# Fitting a nanobody to a Cognatishimia polyketide cyclase family protein

A lysine on one of the target's loops gets unusual attention from our starting nanobody, which meets it with aromatic rings, a glutamine and a glutamate. The target is a Cognatishimia protein of the polyketide cyclase / dehydrase and lipid transport family. All structures and binding outcomes here are computed, not measured.

Target sequence: MEFTAKDDLDVPIEAAFDLLSDYDVIERMAMRRGVEVQRHNPEKPIGLGTSWDVEFEWRGKDVPMQAQIIKYERPDVLEIEAIMPGMDVVVHFELVALSKKRTRMHFHATSTAKTLPMRLLLQSLKLARSSIDRKIKERVSMQCRNLEERYAQAA

Starting nanobody: EVQLVESGGGLVQPGGSLRLSCAASRFTLSDYFTYWVRQAPGKGLEWVSEIQPNDGYIKYPDSVKGRFTISRDNAKNTLYLQMNSLRPEDTAVYYCAAQPIRRLRSSPGGPTSYRGQGTLVTVSS

The predicted pose of the binder on its target:
Amino acid sequence: MEFTAKDDLDVPIEAAFDLLSDYDVIERMAMRRGVEVQRHNPEKPIGLGTSWDVEFEWRGKDVPMQAQIIKYERPDVLEIEAIMPGMDVVVHFELVALSKKRTRMHFHATSTAKTLPMRLLLQSLKLARSSIDRKIKERVSMQCRNLEERYAQAA
Amino acid sequence: EVQLVESGGGLVQPGGSLRLSCAASRFTLSDYFTYWVRQAPGKGLEWVSEIQPNDGYIKYPDSVKGRFTISRDNAKNTLYLQMNSLRPEDTAVYYCAAQPIRRLRSSPGGPTSYRGQGTLVTVSS
């Protein structure tokens, strides 16, 4: 099952990529929300192969997840693979410079169910496709706003 | 079990050269992100070079770029670090390490990487 969205942001492409991939900040934000996050090999800079063990709560259950950057092509492409029980998700960000000060973000996610319960979950999401697409568009727009705010504060 | 064994450390004068070797057993280095880290006395680990799996793309931090060269001999399953124009601040224990590609498909709680015992490099007059 695939999900796509795009939005624009008033941030130069290199800065947008660096803010989008600033996992030191992202990890701290997750920990404040009670998400357990552990980065592997923290001596290495963020880039291709960076990986994490993550545990979050969903519907009263602790869900283990492992995440890894599988494409890291600054300033254009960031791709992350996430593996959790019965489901794999690949998240792809592609940035396109619209000008020296403005960037377009393309978001693409692919979910692959590996168990019957997860296949049934994806089928139910297909029935609610328009609602899910709207939520994803909102989240991508909120991400773009967050990057703009962080860029303005760093300036 | 999986082992990484570094060799080639020693005492060298400033401006000198040294080549480190890292022999791997029980896994194929080219399937992994393979890299060198160093630990100077009283300091934390500092990443100094990496070869990515598959296409072998190579990365260096600015502190060693132009002076250090990482390489891998797939037939010998061995990682190398050629260090030239050595400086006293390069003095450290050097470790080779390997991070699995697609480790996310292995059992939870398994090792996130493999690292050898280290080899000491001393750069001094």

Residues are numbered sequentially along each chain, not by an antibody scheme. That lysine is Lys44, and nearby the binder's long CDR3 loop reaches over target strands carrying Gln68, Glu81 and Ile83. Each step makes replacements in the template, the best design so far, and is compared with it.

## Step 1: P100A

Pro100, in the binder's CDR3, only grazes target Gln68. Bearing P100A, the binder is predicted to bind less strongly, so the template stays.

The variant cannot be placed reliably on the target, and proline's faint contact does not explain the loss.

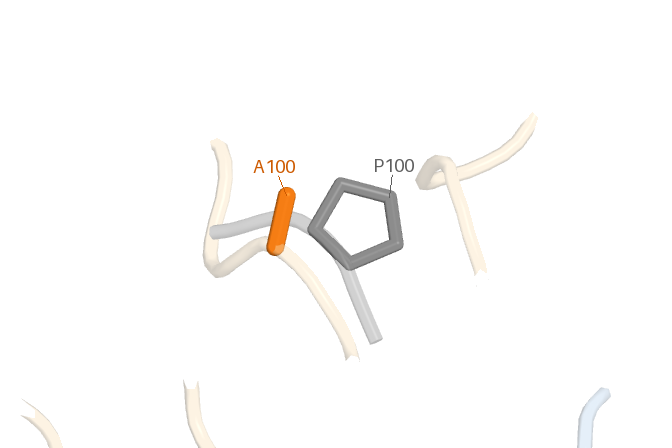
P100A, with the old side chain gray and the new one orange; target residues, blue in these close-ups, are too distant to appear here. Only one of the repeated predictions is pictured each time, with dashes for its possible hydrogen bonds; some don't hold up in repeat predictions, and the text doesn't count them.

## Step 2: Y35D+E50R+T112S

Tyr35 in CDR1 hydrogen-bonds to target Asn41 and Glu43 and rests against Lys44. Glu50 in CDR2 forms a salt bridge with that lysine, while Thr112 in CDR3 leans on target His40. If we introduce Y35D+E50R+T112S, we see far looser predicted binding, and the template stands.

No dependable complex emerges. Arg50 would face a positive lysine and Asp35 would sit near a negative glutamate, so repulsion is plausible, though no replacement is tested alone.

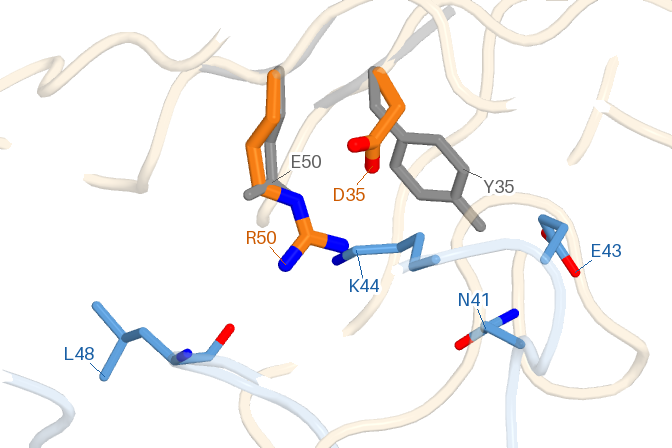
Y35D and E50R laid onto the earlier pose, with target Asn41, Glu43, Lys44 and Leu48.

## Step 3: S113E

Ser113, late in CDR3, hydrogen-bonds to target Asn41. When you put S113E into the binder, computed affinity falls sharply, and the replacement is dropped.

The binding geometry becomes uncertain. Glutamate may be too long for this spot, and it brings negative charge toward target Glu43.

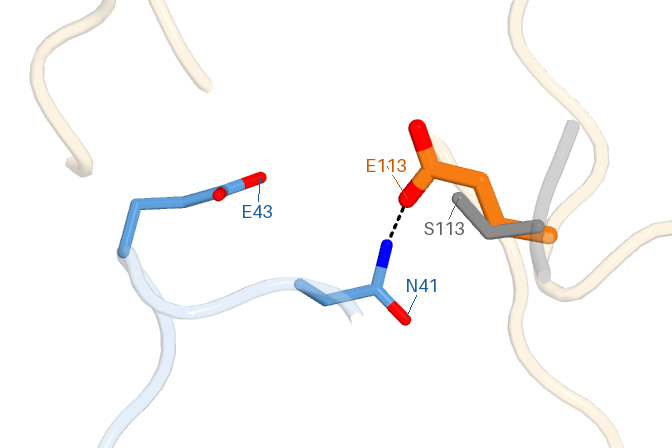
S113E beside target Asn41 and Glu43.

## Step 4: R105S+S106G+P111S

In CDR3, Arg105 forms salt bridges with target Glu81 and Asp88, while Ser106 and Pro111 have no lasting partners. R105S+S106G+P111S is predicted to render the binder less potent at binding than the template, which we keep.

The variant finds no convincing position. Losing the positive charge at an acidic patch is a likely cost, although the other replacements could also loosen the loop.

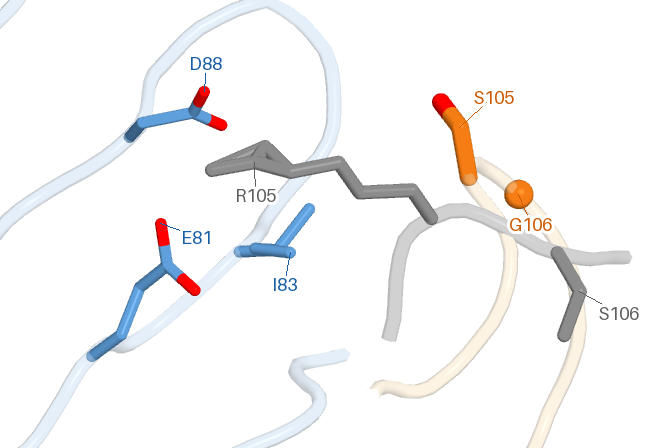
R105S and S106G with target Glu81, Ile83 and Asp88.

## Step 5: Y35R+Q99L+S113E

Binder Tyr35 contacts target Asn41, Glu43 and Lys44, and binder Ser113 also bonds to Asn41. Gln99 in CDR3 hydrogen-bonds to target Lys44 and the Gly49 backbone. Bearing Y35R+Q99L+S113E, the binder is expected to bind far less strongly, so none is kept.

There is no trustworthy structure to inspect. S113E was already costly alone and might suffice. In addition, leucine cannot make glutamine's side-chain hydrogen bonds, and Arg35 may repel target Lys44.

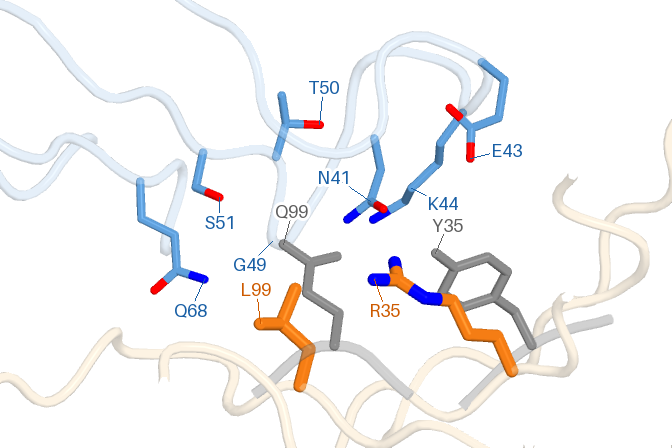
Y35R and Q99L among target residues including Asn41, Glu43, Lys44 and Gly49.

## Step 6: T112Y

Binder Thr112 lies against target His40. If we introduce T112Y, we see much looser modelled binding, and threonine stays.

The new contacts cannot be assigned with confidence. Perhaps a broad, rigid aromatic ring fits poorly beside the histidine.

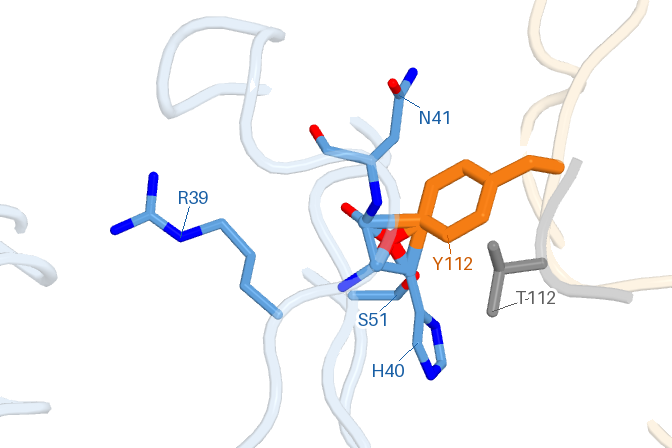
T112Y near target Arg39, His40, Asn41 and Ser51.

## Step 7: P100R+R102G+R103H

In CDR3, Pro100 brushes target Gln68, Arg102 brushes Gln68 and Glu81, and Arg103 hydrogen-bonds to target His40 and Ser51. When you put P100R+R102G+R103H into the binder, predicted affinity rises. This becomes the template.

The backbones of Arg100 and Gly102 now hydrogen-bond to target Gln68, and that of His103 to Glu81. Binder Ile101 gains contact with target Leu48, while binder Tyr35 loses its bond to Asn41 and Thr112 leaves His40. Since the new bonds use the binder's main chain, the gain probably reflects a loop settling differently along the target's strands. No single replacement can take the credit.

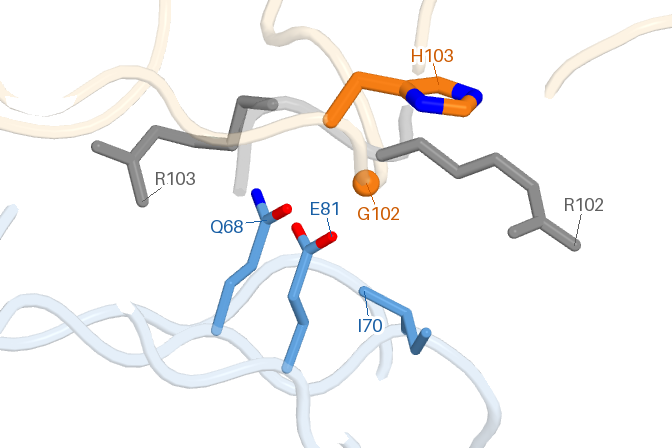
R103H and R102G, with the old binder laid onto the new pose, beside target Gln68, Ile70 and Glu81.

## Step 8: F33N

Phe33 in CDR1 sits against target Lys44 and Leu48. By prediction, F33N renders the binder more potent at binding than the template, and it is carried forward.

Asn33 keeps only the Leu48 contact, so the contacts do not explain the gain. A smaller, polar residue may relieve crowding near the lysine.

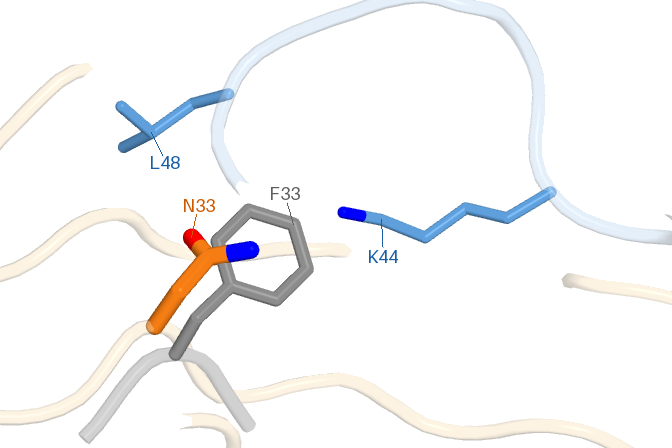
F33N next to target Lys44 and Leu48.

## Step 9: P53Y+R100Q+G109I

Pro53 in CDR2 skims target Leu48. In CDR3, Arg100 bonds through its backbone to target Gln68, and Gly109 has no regular partner. Bearing P53Y+R100Q+G109I, the binder is computed to bind less strongly, leaving the template unchanged.

Tyr53 presses against Leu48, Gln100 keeps the backbone bond, and Ile109 lightly meets target Gln66. Nothing in these contacts accounts for the decline.

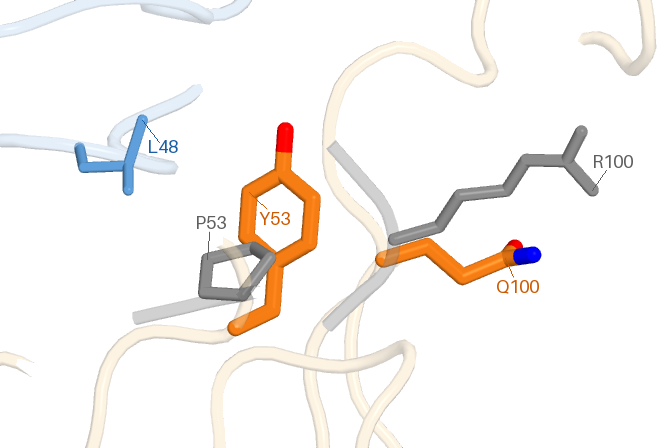
R100Q and P53Y with target Leu48.

## Step 10: Q99H

Binder Gln99 nestles against target Gly49 and hydrogen-bonds to its backbone. If we introduce Q99H, we see far looser predicted binding, so glutamine remains.

No reliable arrangement is found. Histidine can form hydrogen bonds too, but its ring probably cannot reproduce glutamine's reach and angle.

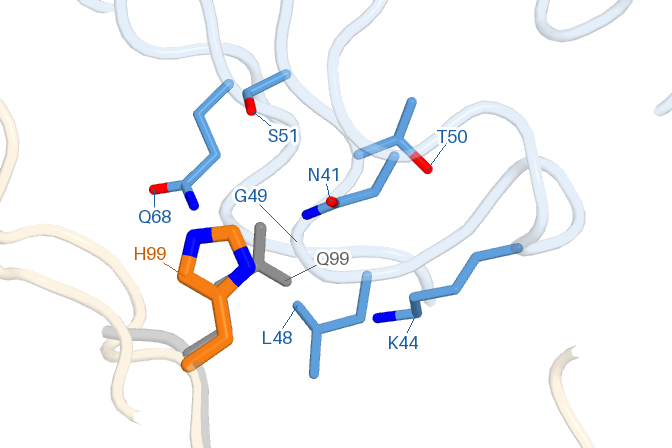
Q99H surrounded by target residues including Lys44, Leu48, Gly49 and Gln68.

## Step 11: P53I+L104K+G110D

Leu104 in CDR3 lies across target Gln66, Ala67, Gln68 and Ile83, with a backbone bond to Glu81. Binder Pro53 just reaches target Leu48, and Gly110 in CDR3 grazes target His40 and Gln66. When you put P53I+L104K+G110D into the binder, expected affinity falls, and the set is discarded.

Lys104 and Asp110 hold no stable contacts. Ile53 stays marginal, although binder Asn33 gains a bond to the Leu48 backbone. Trading a well-seated leucine for a charged residue seems the likeliest cause, but it is not isolated.

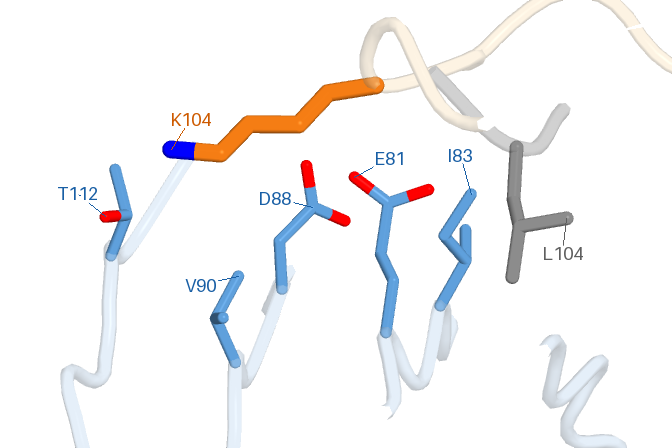
L104K, with the old binder laid onto the new pose, near target residues including Glu81, Ile83 and Asp88.

## Step 12: G109N

Binder Gly109 makes no persistent contact with the target. G109N may render the binder more potent at binding, according to the prediction, and it joins the template.

Asn109 only brushes target Gln66, but binder Arg105 gains a hydrogen bond to the backbone of target Met87. The benefit may be indirect, through loop shape.

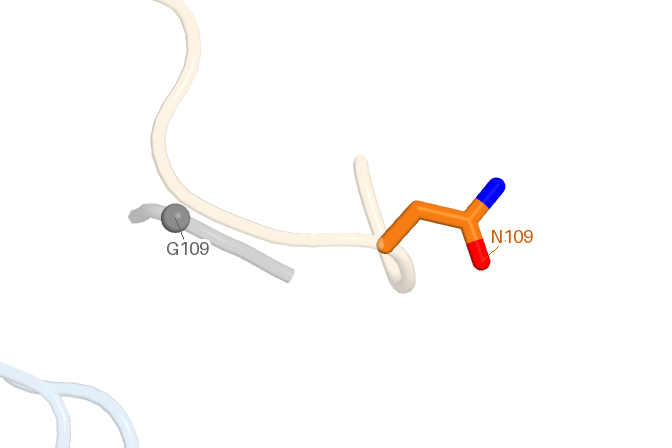
G109N, with the old binder laid onto the new pose and no target residue near enough to draw.

## Step 13: R105Y

Binder Arg105 now pairs with target Asp88 and hydrogen-bonds to the backbones of Met84 and Met87. Bearing R105Y, the binder is predicted to bind less strongly, so arginine is retained.

Tyr105 finds no lasting partner, and binder Leu104 loses its packing against target Glu81. A neutral tyrosine presumably cannot replace a group that supplies both positive charge and several hydrogen-bond donors.

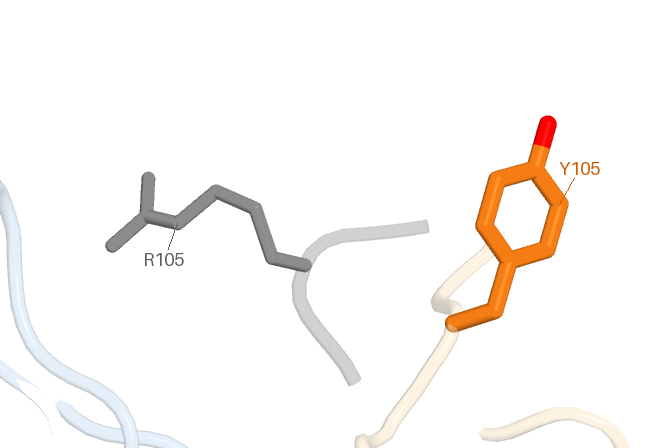
R105Y, with the old binder laid onto the new pose and no target residue within drawing range.

## Step 14: N109G+T112R+S113G

Binder Asn109 grazes target Gln66, Thr112 has no settled contact, and Ser113 hydrogen-bonds to target Asn41. If we introduce N109G+T112R+S113G, we see tighter modelled binding. This is the new template, with glycine back at 109.

Arg112 lies along target His40, forms a salt bridge with Asp53 and bonds through its backbone to Asn41. Neither glycine holds the target, and binder Pro111 takes over the Gln66 contact from Leu104. Arginine's flexible reach to an acidic partner plausibly helps, though the glycines may also let the loop adjust.

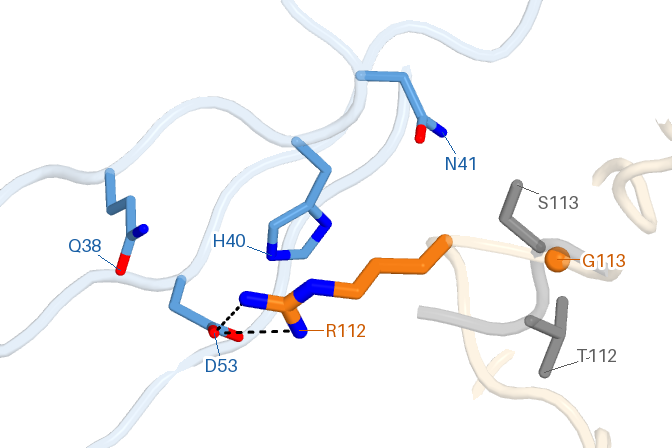
T112R and S113G, with the old binder laid onto the new pose, beside target Gln38, His40, Asn41 and Asp53.

## Step 15: I101L+P108V+R112S

In CDR3, Ile101 contacts target Leu48 and Ile70, Pro108 has no steady partner, and Arg112 engages target His40, Asn41 and Asp53. When you put I101L+P108V+R112S into the binder, predicted affinity falls steeply, and the template stays.

Ser112 keeps only the backbone bond, Leu101 reaches Leu48 but not Ile70, and Val108 stays unengaged. Smaller contacts shift elsewhere, including the return of binder Tyr35's bond to Asn41. The lost salt bridge and reduced hydrophobic packing may both contribute.

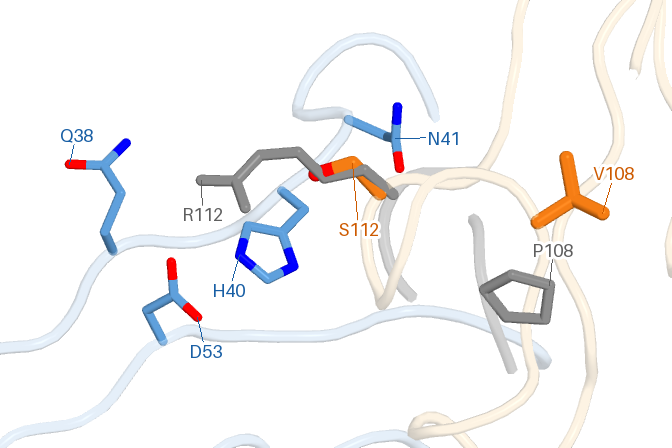
R112S and P108V with target Gln38, His40, Asn41 and Asp53.

## The resulting design

The best design comes from step 14 and carries F33N+P100R+R102G+R103H+T112R+S113G. It is predicted to bind far better than the start, with a confidently modelled interface.

Final sequence: EVQLVESGGGLVQPGGSLRLSCAASRFTLSDYNTYWVRQAPGKGLEWVSEIQPNDGYIKYPDSVKGRFTISRDNAKNTLYLQMNSLRPEDTAVYYCAAQRIGHLRSSPGGPRGYRGQGTLVTVSS

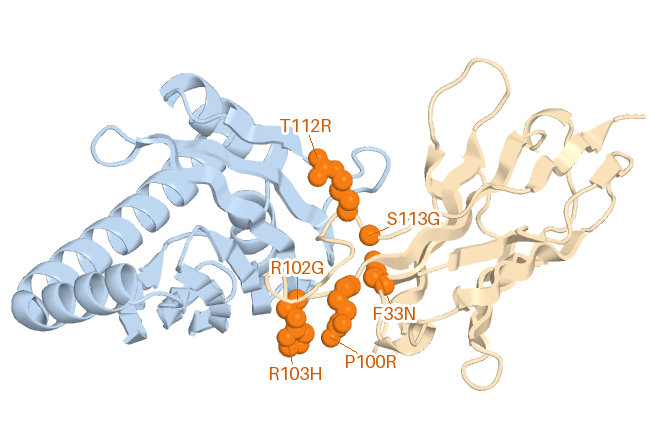
The final complex, with the target pale blue, the binder pale orange and side chains that differ from the start as orange spheres.

## What this target wants

Around target Lys44, the predictions favor aromatic binder residues at 35 and 47, glutamate at 50, and glutamine at 99, which also bonds to the target's Gly49 backbone. At binder position 33, asparagine is preferred to phenylalanine.

Along the strands, they favor a CDR3 whose backbone at 100 and 102–104 can hydrogen-bond to target Gln68 and Glu81. Aliphatic side chains anchor this stretch: Ile101 against target Leu48 and Ile70, and Leu104 against Ala67 and Ile83. Binder arginines at 105 and 112 meet target Asp88 and Asp53, respectively, with binder Pro111 resting by His40.

The single replacements argue against histidine at binder position 99, alanine at 100, tyrosine at 105 or 112, and glutamate at 113. With less certainty, the combined ones warn against charge at 35 or 104, reversing the charge at 50, and shortening Arg112.